# Shaping a nanobody against a sigma-70 region 2 domain

A single tryptophan stands out among the helical residues of this target, an RNA polymerase sigma-70 region 2 domain-containing protein from Bacteroidota. The sequence used may be just one domain of that protein, and the binder is a nanobody of 122 residues. All structures and binding outcomes here come from computation, and none has been measured.

Target sequence: MTISEYNSCVDSFSDGVYRFILKNLKDTEVAHDIVQESFLKLWIKRKEVDSSKGKSYLFTTAYHTMIDYIRKNSRSIFEVTP

Starting nanobody: QVQLAESGGGLVQAGGSLRLSCAASGRDFDFMAMGWFRQAPGKERDFVAGIIVEPGSTYYADSVKGRFTITRDNYKNTLYLQMDSLKPEDTAVYYCKGRPGGGSGSDSNIVWGQGTLVTVSS

The predicted pose of the binder on its target:
Amino acid sequence: MTISEYNSCVDSFSDGVYRFILKNLKDTEVAHDIVQESFLKLWIKRKEVDSSKGKSYLFTTAYHTMIDYIRKNSRSIFEVTP
Amino acid sequence: QVQLAESGGGLVQAGGSLRLSCAASGRDFDFMAMGWFRQAPGKERDFVAGIIVEPGSTYYADSVKGRFTITRDNYKNTLYLQMDSLKPEDTAVYYCKGRPGGGSGSDSNIVWGQGTLVTVSS
């Protein structure tokens, strides 16, 4: 994916990714952190991702980033509670 | 610690414009993403606009798209929010947020400013 295609992808799907994460989390600040992380991950991988796959890559990345966040918070809370 | 400091808030009539600034101190090259958030009285803090520092891609909440513009001056390490066509609904404390690089799924070292008040009168 070119820089132009990446920018178009961010512009087209940022709100959709945010709304997807927000349905699953209460915290709007964390939801936007996950959105930003998803776009950073796409940028790093941009040369390996075809432009026709940008949407699916973003939503899949956002889902996995959200799950990792949930696991880290659950594990951290569990480990400090006797 | 890295600090973010917002400025440029104030009182403005509906339809007017303001430009907010956010200056970072201490760590000019650590942020991979930055953003603006706002909190209206009695409401939760909500997203306004974000920027991916490299390559400079921007994204916006629907409520401000076409009216607000986020930019970043890499040379001055300053984040800006140009707010045009302001509405009373835009009245809020505006916060700058910086996300350092280096963490997959990480929220460690997120930096918030202390906020600047924007009041839009009808």

Residues are numbered sequentially along each chain, not by an antibody scheme. Every change is made in the binder, and each candidate is compared with the parent, meaning the best design so far. The starting nanobody has no reliable placement on the target.

## The CDR2 and CDR3 loops

What does I52H do, putting a polar ring in place of the binder's Ile52, a CDR2 residue with no known partner? Predicted affinity is lower. The candidate cannot be placed reliably either, so no contact explains the result.

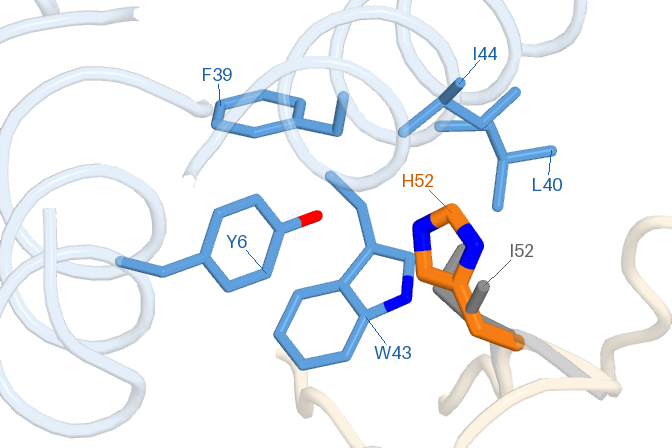
I52H near target Tyr6, Phe39, Leu40, Trp43 and Ile44, with the old binder laid onto the new pose, the old side chain gray, the new one orange and target residues blue. The close-ups each come from a single predicted structure, whose polar contacts are dashed; some don't hold up in repeat predictions, and the text doesn't count them.

How does R99D fare, reversing the charge of Arg99 in CDR3, whose contacts are also unknown? The modelled interaction gets weaker. With the pose still uncertain, the lost positive charge is only a possible cause.

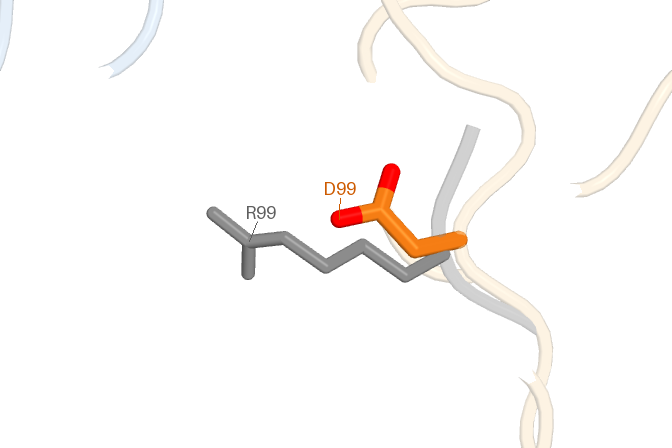
R99D, with the old binder laid onto the new pose and no target residue near enough to draw.

What follows from P55L, which swaps the rigid Pro55 of CDR2, likewise without an established partner, for leucine? The modelled interface deteriorates, and no dependable pose emerges. Proline may help shape the loop, though that is a guess.

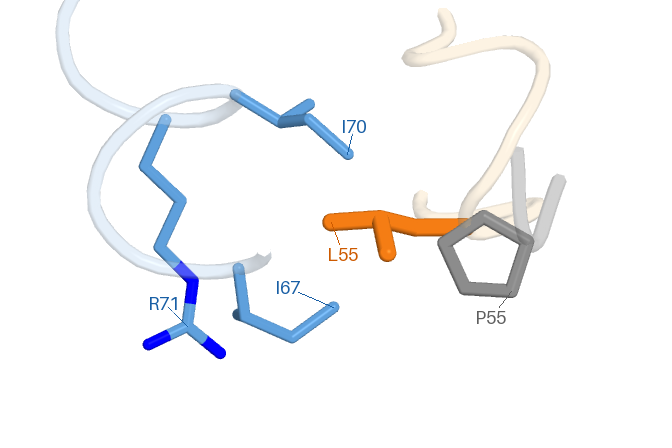
P55L near target Ile67, Ile70 and Arg71, with the old binder laid onto the new pose.

What if the binder's Arg99, still unplaced, becomes aromatic through R99Y? Predicted affinity falls, again without a trustworthy pose. Aspartate and tyrosine both remove a positive charge, which tentatively suggests that the charge is useful.

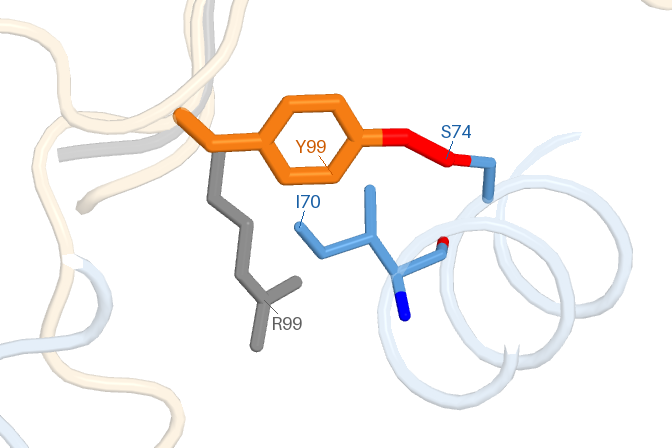
R99Y near target Ile70 and Ser74, with the old binder laid onto the new pose.

Where does K97N lead, replacing Lys97 of CDR3, which has no assigned contacts, with a short neutral amide? It leads to a weaker modelled interaction. The placement remains too uncertain to say why.

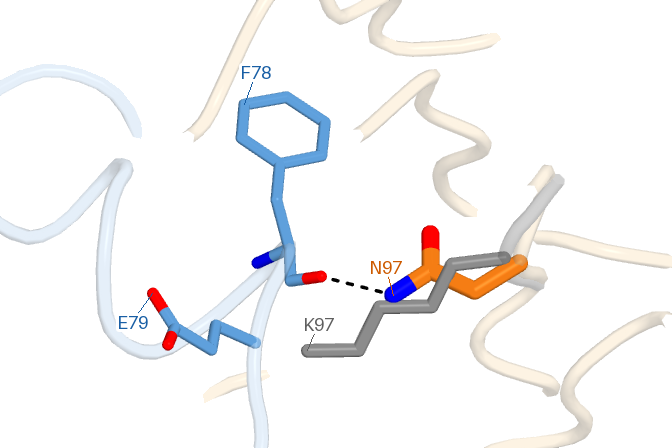
K97N near target Phe78 and Glu79, with the old binder laid onto the new pose.

## The flanks of CDR2 and the middle of CDR3

What is the effect of G50P, at a glycine at the start of CDR2 with no known target neighbor? The modelled interface deteriorates and the pose stays unresolved. Proline restricts the backbone and removes its amide hydrogen, which might disturb this part of the fold.

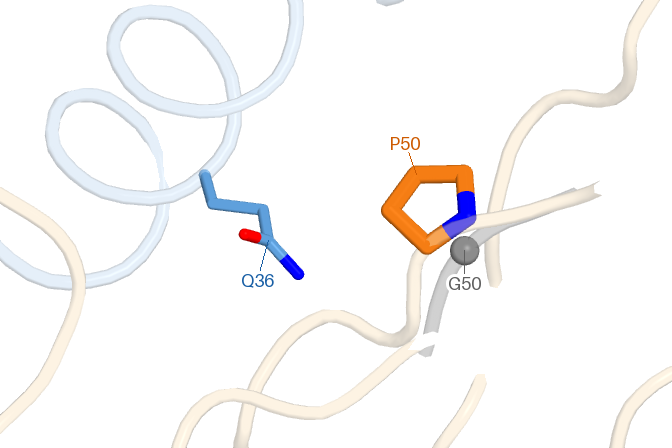
G50P beside target Gln36.

What comes of Y59F, which removes only the hydroxyl from Tyr59, another CDR2 residue with no defined contacts? The modelled interface improves, and this candidate becomes the parent. A credible pose now appears, with the binder's Phe59 lying against target Val10, Ser14, Val35 and Phe39. That patch is largely nonpolar, so it probably accepts a plain ring more readily than one whose hydroxyl needs a hydrogen-bond partner.

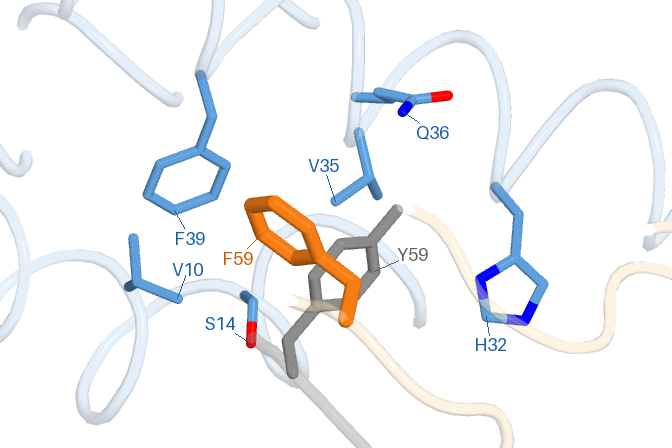
Y59F among target Val10, Ser14, His32, Val35, Gln36 and Phe39.

How does the new parent respond to I51H, given that Ile51 in CDR2 only grazes target Gln36? Predicted affinity is much lower, and the reliable pose is gone. So faint a contact hardly explains this. The isoleucine at this position usually points into the nanobody core, so histidine may upset the support for the loop.

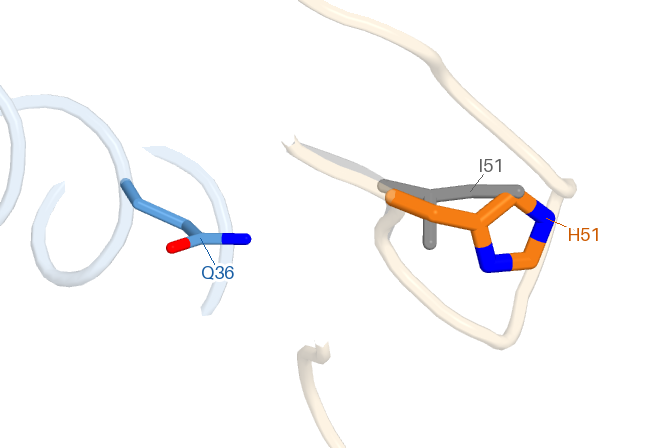
I51H beside target Gln36, with the candidate laid onto the parent's pose.

What happens with D107G, when Asp107 in CDR3 forms a salt bridge with target Lys72? Predicted affinity is essentially unchanged, and the parent is kept. Gly107 has no lasting contact with the target, while the binder's Ile52 now rests against target Gln36. The salt bridge may be worth little, as is common for ion pairs exposed to water, or the new contact may offset its loss.

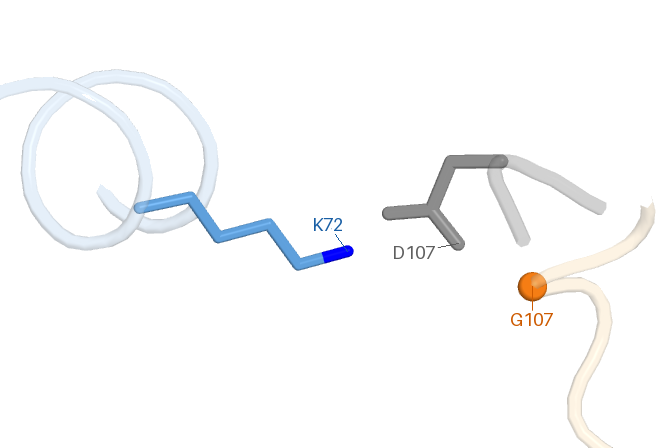
D107G beside target Lys72.

## CDR1 and the helix around target Gln36

What does A33Y bring, placing a large ring where the small Ala33 of CDR1 touches target Gln36? The modelled interaction gets much stronger, and the change is carried forward. The binder's Tyr33 spans target Gln36, Glu37 and Leu40 and hydrogen-bonds to Glu37. The ring probably covers helix surface that alanine cannot reach, and here the hydroxyl has a partner.

Other contacts shift too. Binder Ile52 meets target Gln36, binder Met32 leaves target Ile44, and binder Asp46 loses a hydrogen bond to target Thr28. A close approach of like charges, between binder Glu44 and target Asp27, also disappears, which may help.

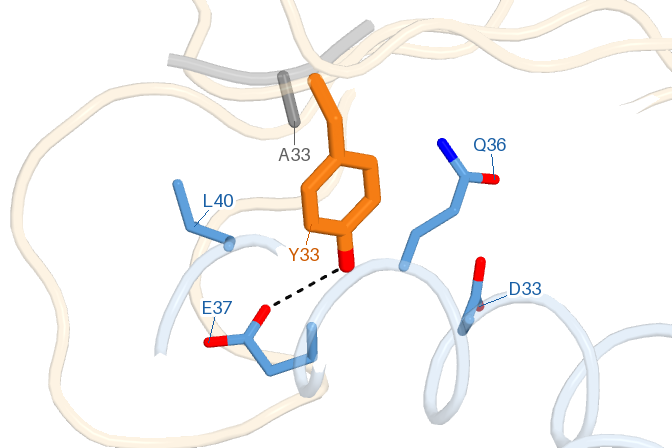
A33Y with target Asp33, Gln36, Glu37 and Leu40.

Next door in CDR1, how does M32V turn out, shortening a methionine that lies against target Leu40? The modelled interaction holds about steady, so Met32 stays. Val32 still reaches target Leu40, although the binder's Tyr33 no longer does. Either nonpolar side chain seems adequate here.

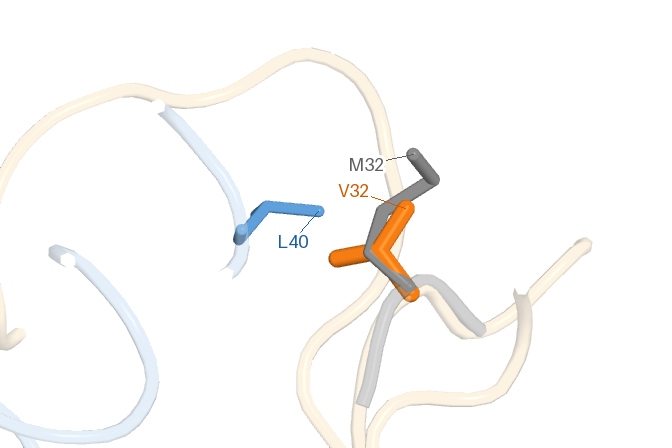
M32V beside target Leu40.

## CDR2 and the surface around target Phe39

What results from I52F, which enlarges the binder's Ile52 where it rests against target Gln36? The modelled interface deteriorates sharply, and the candidate has no dependable placement. Histidine also lowered predicted affinity at this position, so a ring may fit poorly where a branched aliphatic chain is accommodated. Without a pose, that remains uncertain.

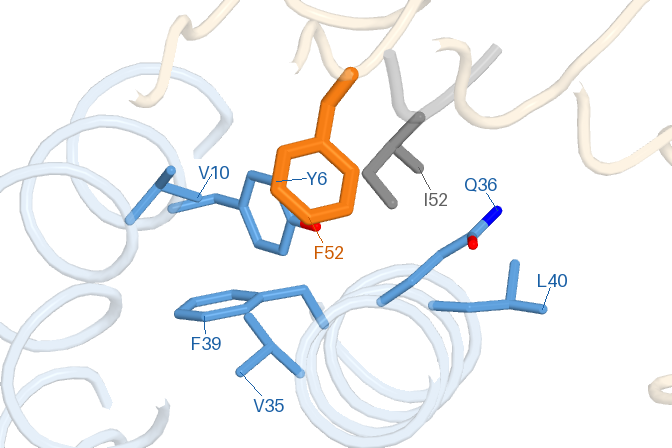
I52F with target Tyr6, Val10, Val35, Gln36, Phe39 and Leu40.

What about F59L, which puts an aliphatic chain in place of the binder ring that contacts target Val10, Ser14, Val35 and Phe39? Predicted affinity is lower. Leu59 keeps only the contact with Val10, though binder Ile52 picks up target Phe39. Leucine is nonpolar but apparently too small to cover the patch.

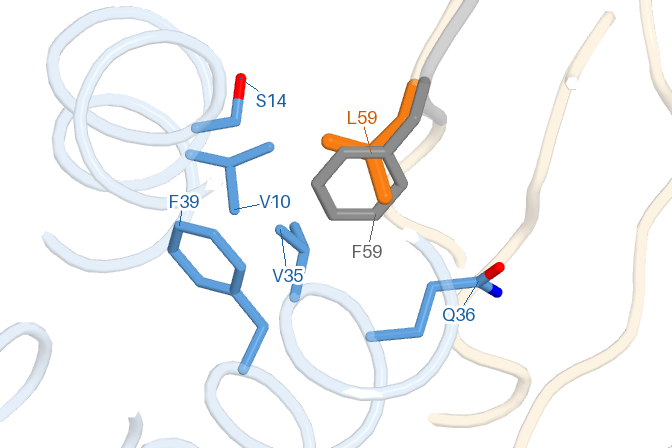
F59L with target Val10, Ser14, Val35, Gln36 and Phe39.

With Tyr33 now in the binder, how does F59Y fare, restoring the hydroxyl to that same Phe59 ring? The modelled interaction gets far weaker. Tyr59 still touches target Val10, Ser14 and Phe39, but trades Val35 for Gln36. Binder Phe37, Ile52 and Ser57 gain contacts with target His32, Phe39 and Tyr6 respectively, while binder Tyr33 loses target Leu40.

The added contacts do not compensate. As in the earlier comparison of these two rings, the likely cost is a hydroxyl pressed into a mostly nonpolar patch.

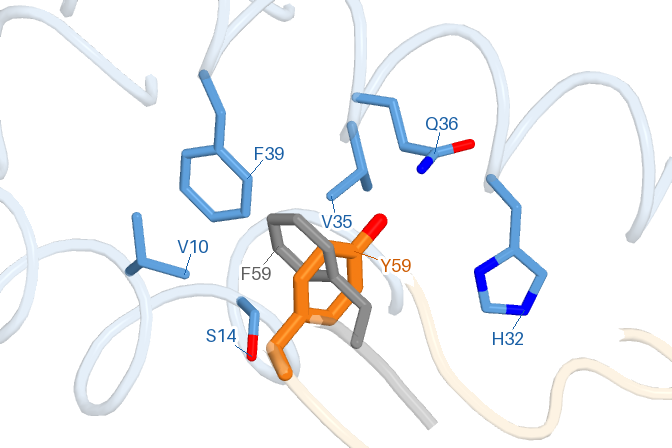
F59Y among target Val10, Ser14, His32, Val35, Gln36 and Phe39.

What does G50F do, adding a ring where the binder's Gly50 just brushes target Gln36? Predicted affinity drops steeply. Phe50 does lie against Gln36, binder Lys97 hydrogen-bonds to that glutamine, and binder Phe37 meets target His32. However, binder Ile52 loses target Gln36, and binder Phe59 loses target Phe39. The ring seems to crowd its neighbors out of place, and together with the proline result this suggests that the position needs glycine's small size or flexibility.

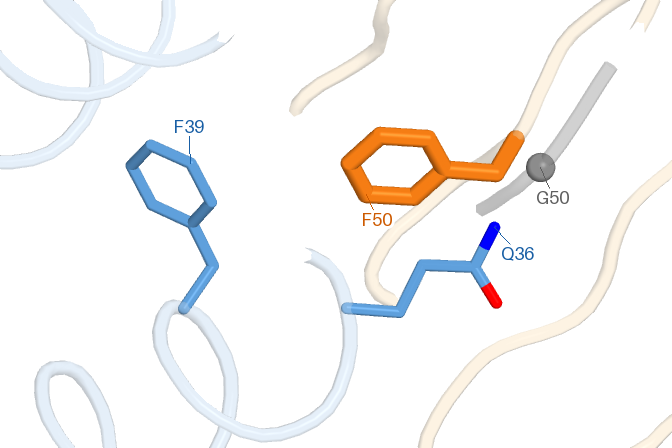
G50F with target Gln36 and Phe39.

## CDR1, CDR3 and the surface around target Glu37

How does Y33Q compare, exchanging for an amide the binder ring that spans target Gln36, Glu37 and Leu40 and hydrogen-bonds to Glu37? The modelled interface deteriorates greatly. Gln33 touches Gln36 and Leu40 and hydrogen-bonds to the backbone of Gln36, but it does not engage Glu37. Binder Ile52 moves from target Gln36 to Phe39 and Leu40, and binder Ser57 loses its hydrogen bond to target Asn7. Alanine and glutamine both lack tyrosine's broad face and its contact with Glu37, and either feature could account for the difference.

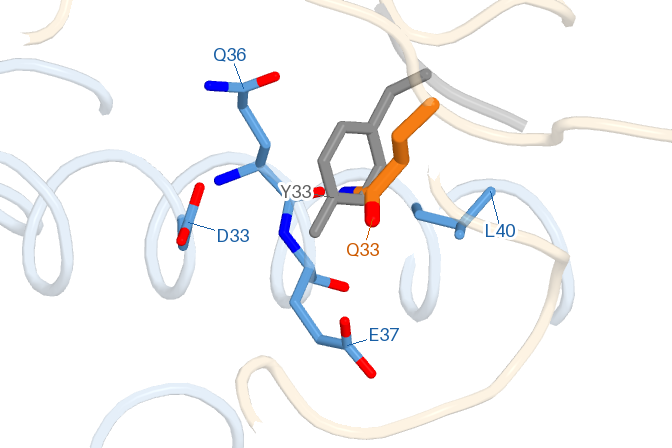
Y33Q with target Asp33, Gln36, Glu37 and Leu40.

What is the outcome of S106M, which lengthens Ser106, a CDR3 residue with no persistent target contact? Predicted affinity is higher, and the change is kept. The binder's Met106 settles against target Asp33, Ile34, Glu37 and Thr65. Its flexible nonpolar chain probably covers Ile34 and the carbon portions of the polar residues around it, surface that serine is too short to reach.

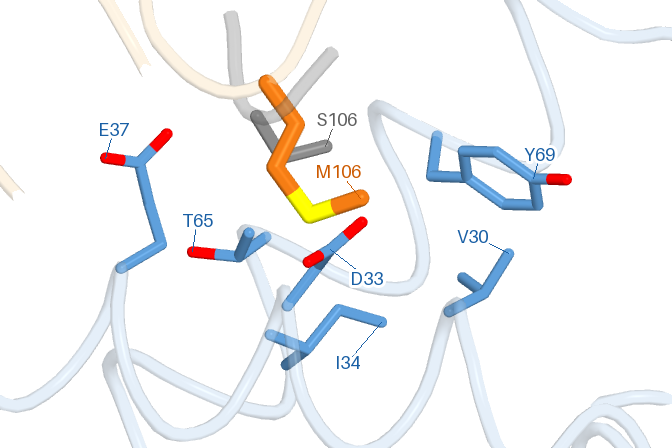
S106M among target Val30, Asp33, Ile34, Glu37, Thr65 and Tyr69.

## The whole interface

The best design overall carries Y59F, A33Y and S106M. Its predicted affinity is far higher than that of the starting nanobody, and its interface is modelled with confidence.

Final nanobody: QVQLAESGGGLVQAGGSLRLSCAASGRDFDFMYMGWFRQAPGKERDFVAGIIVEPGSTFYADSVKGRFTITRDNYKNTLYLQMDSLKPEDTAVYYCKGRPGGGSGMDSNIVWGQGTLVTVSS

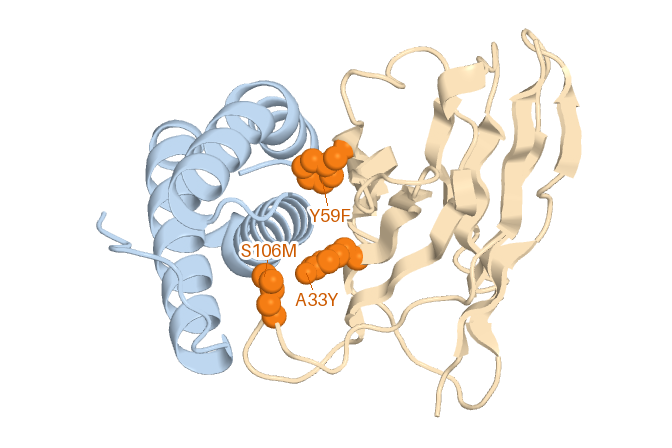
The final complex, with the target pale blue, the binder pale orange and the side chains that differ from the start as orange spheres.

In this model, binder Glu54 and Pro55 lie against the target's lone tryptophan, Trp43, with Glu54 also making a backbone hydrogen bond to it. Pro55 touches target Tyr6, and binder Ser57 hydrogen-bonds to target Asn7. From the framework, Phe37 and Trp112 meet target Glu29, and Phe47 meets target His32. Binder Tyr33 keeps its packing, although its hydrogen bond to target Glu37 is not seen in this final model.

## What this target wants from a binder

The predictions favor three main anchors on the binder. Position 59 is best served by phenylalanine, a full ring without a hydroxyl, against target Val10, Ser14, Val35, Gln36 and Phe39. Position 33 is best served by tyrosine, stretching across target Gln36, Glu37 and Leu40. At position 106, the long nonpolar chain of methionine adds coverage around target Ile34 and Thr65.

They also favor keeping binder Lys97 and Arg99, which end up in salt bridges with target Asp33 and Glu37 respectively, and Pro55 beside target Trp43. The evidence for these is less direct, because they were changed only while the pose was uncertain. Binder position 32 accepts methionine or valine against target Leu40, and the salt bridge from Asp107 appears dispensable.

The changes to avoid, by these predictions, are proline or phenylalanine at binder Gly50, histidine at Ile51, rings at Ile52, leucine or tyrosine at position 59, and alanine or glutamine at position 33. Added bulk is favored where it appears to reach uncovered target surface, and disfavored where it appears to crowd the binder's existing contacts.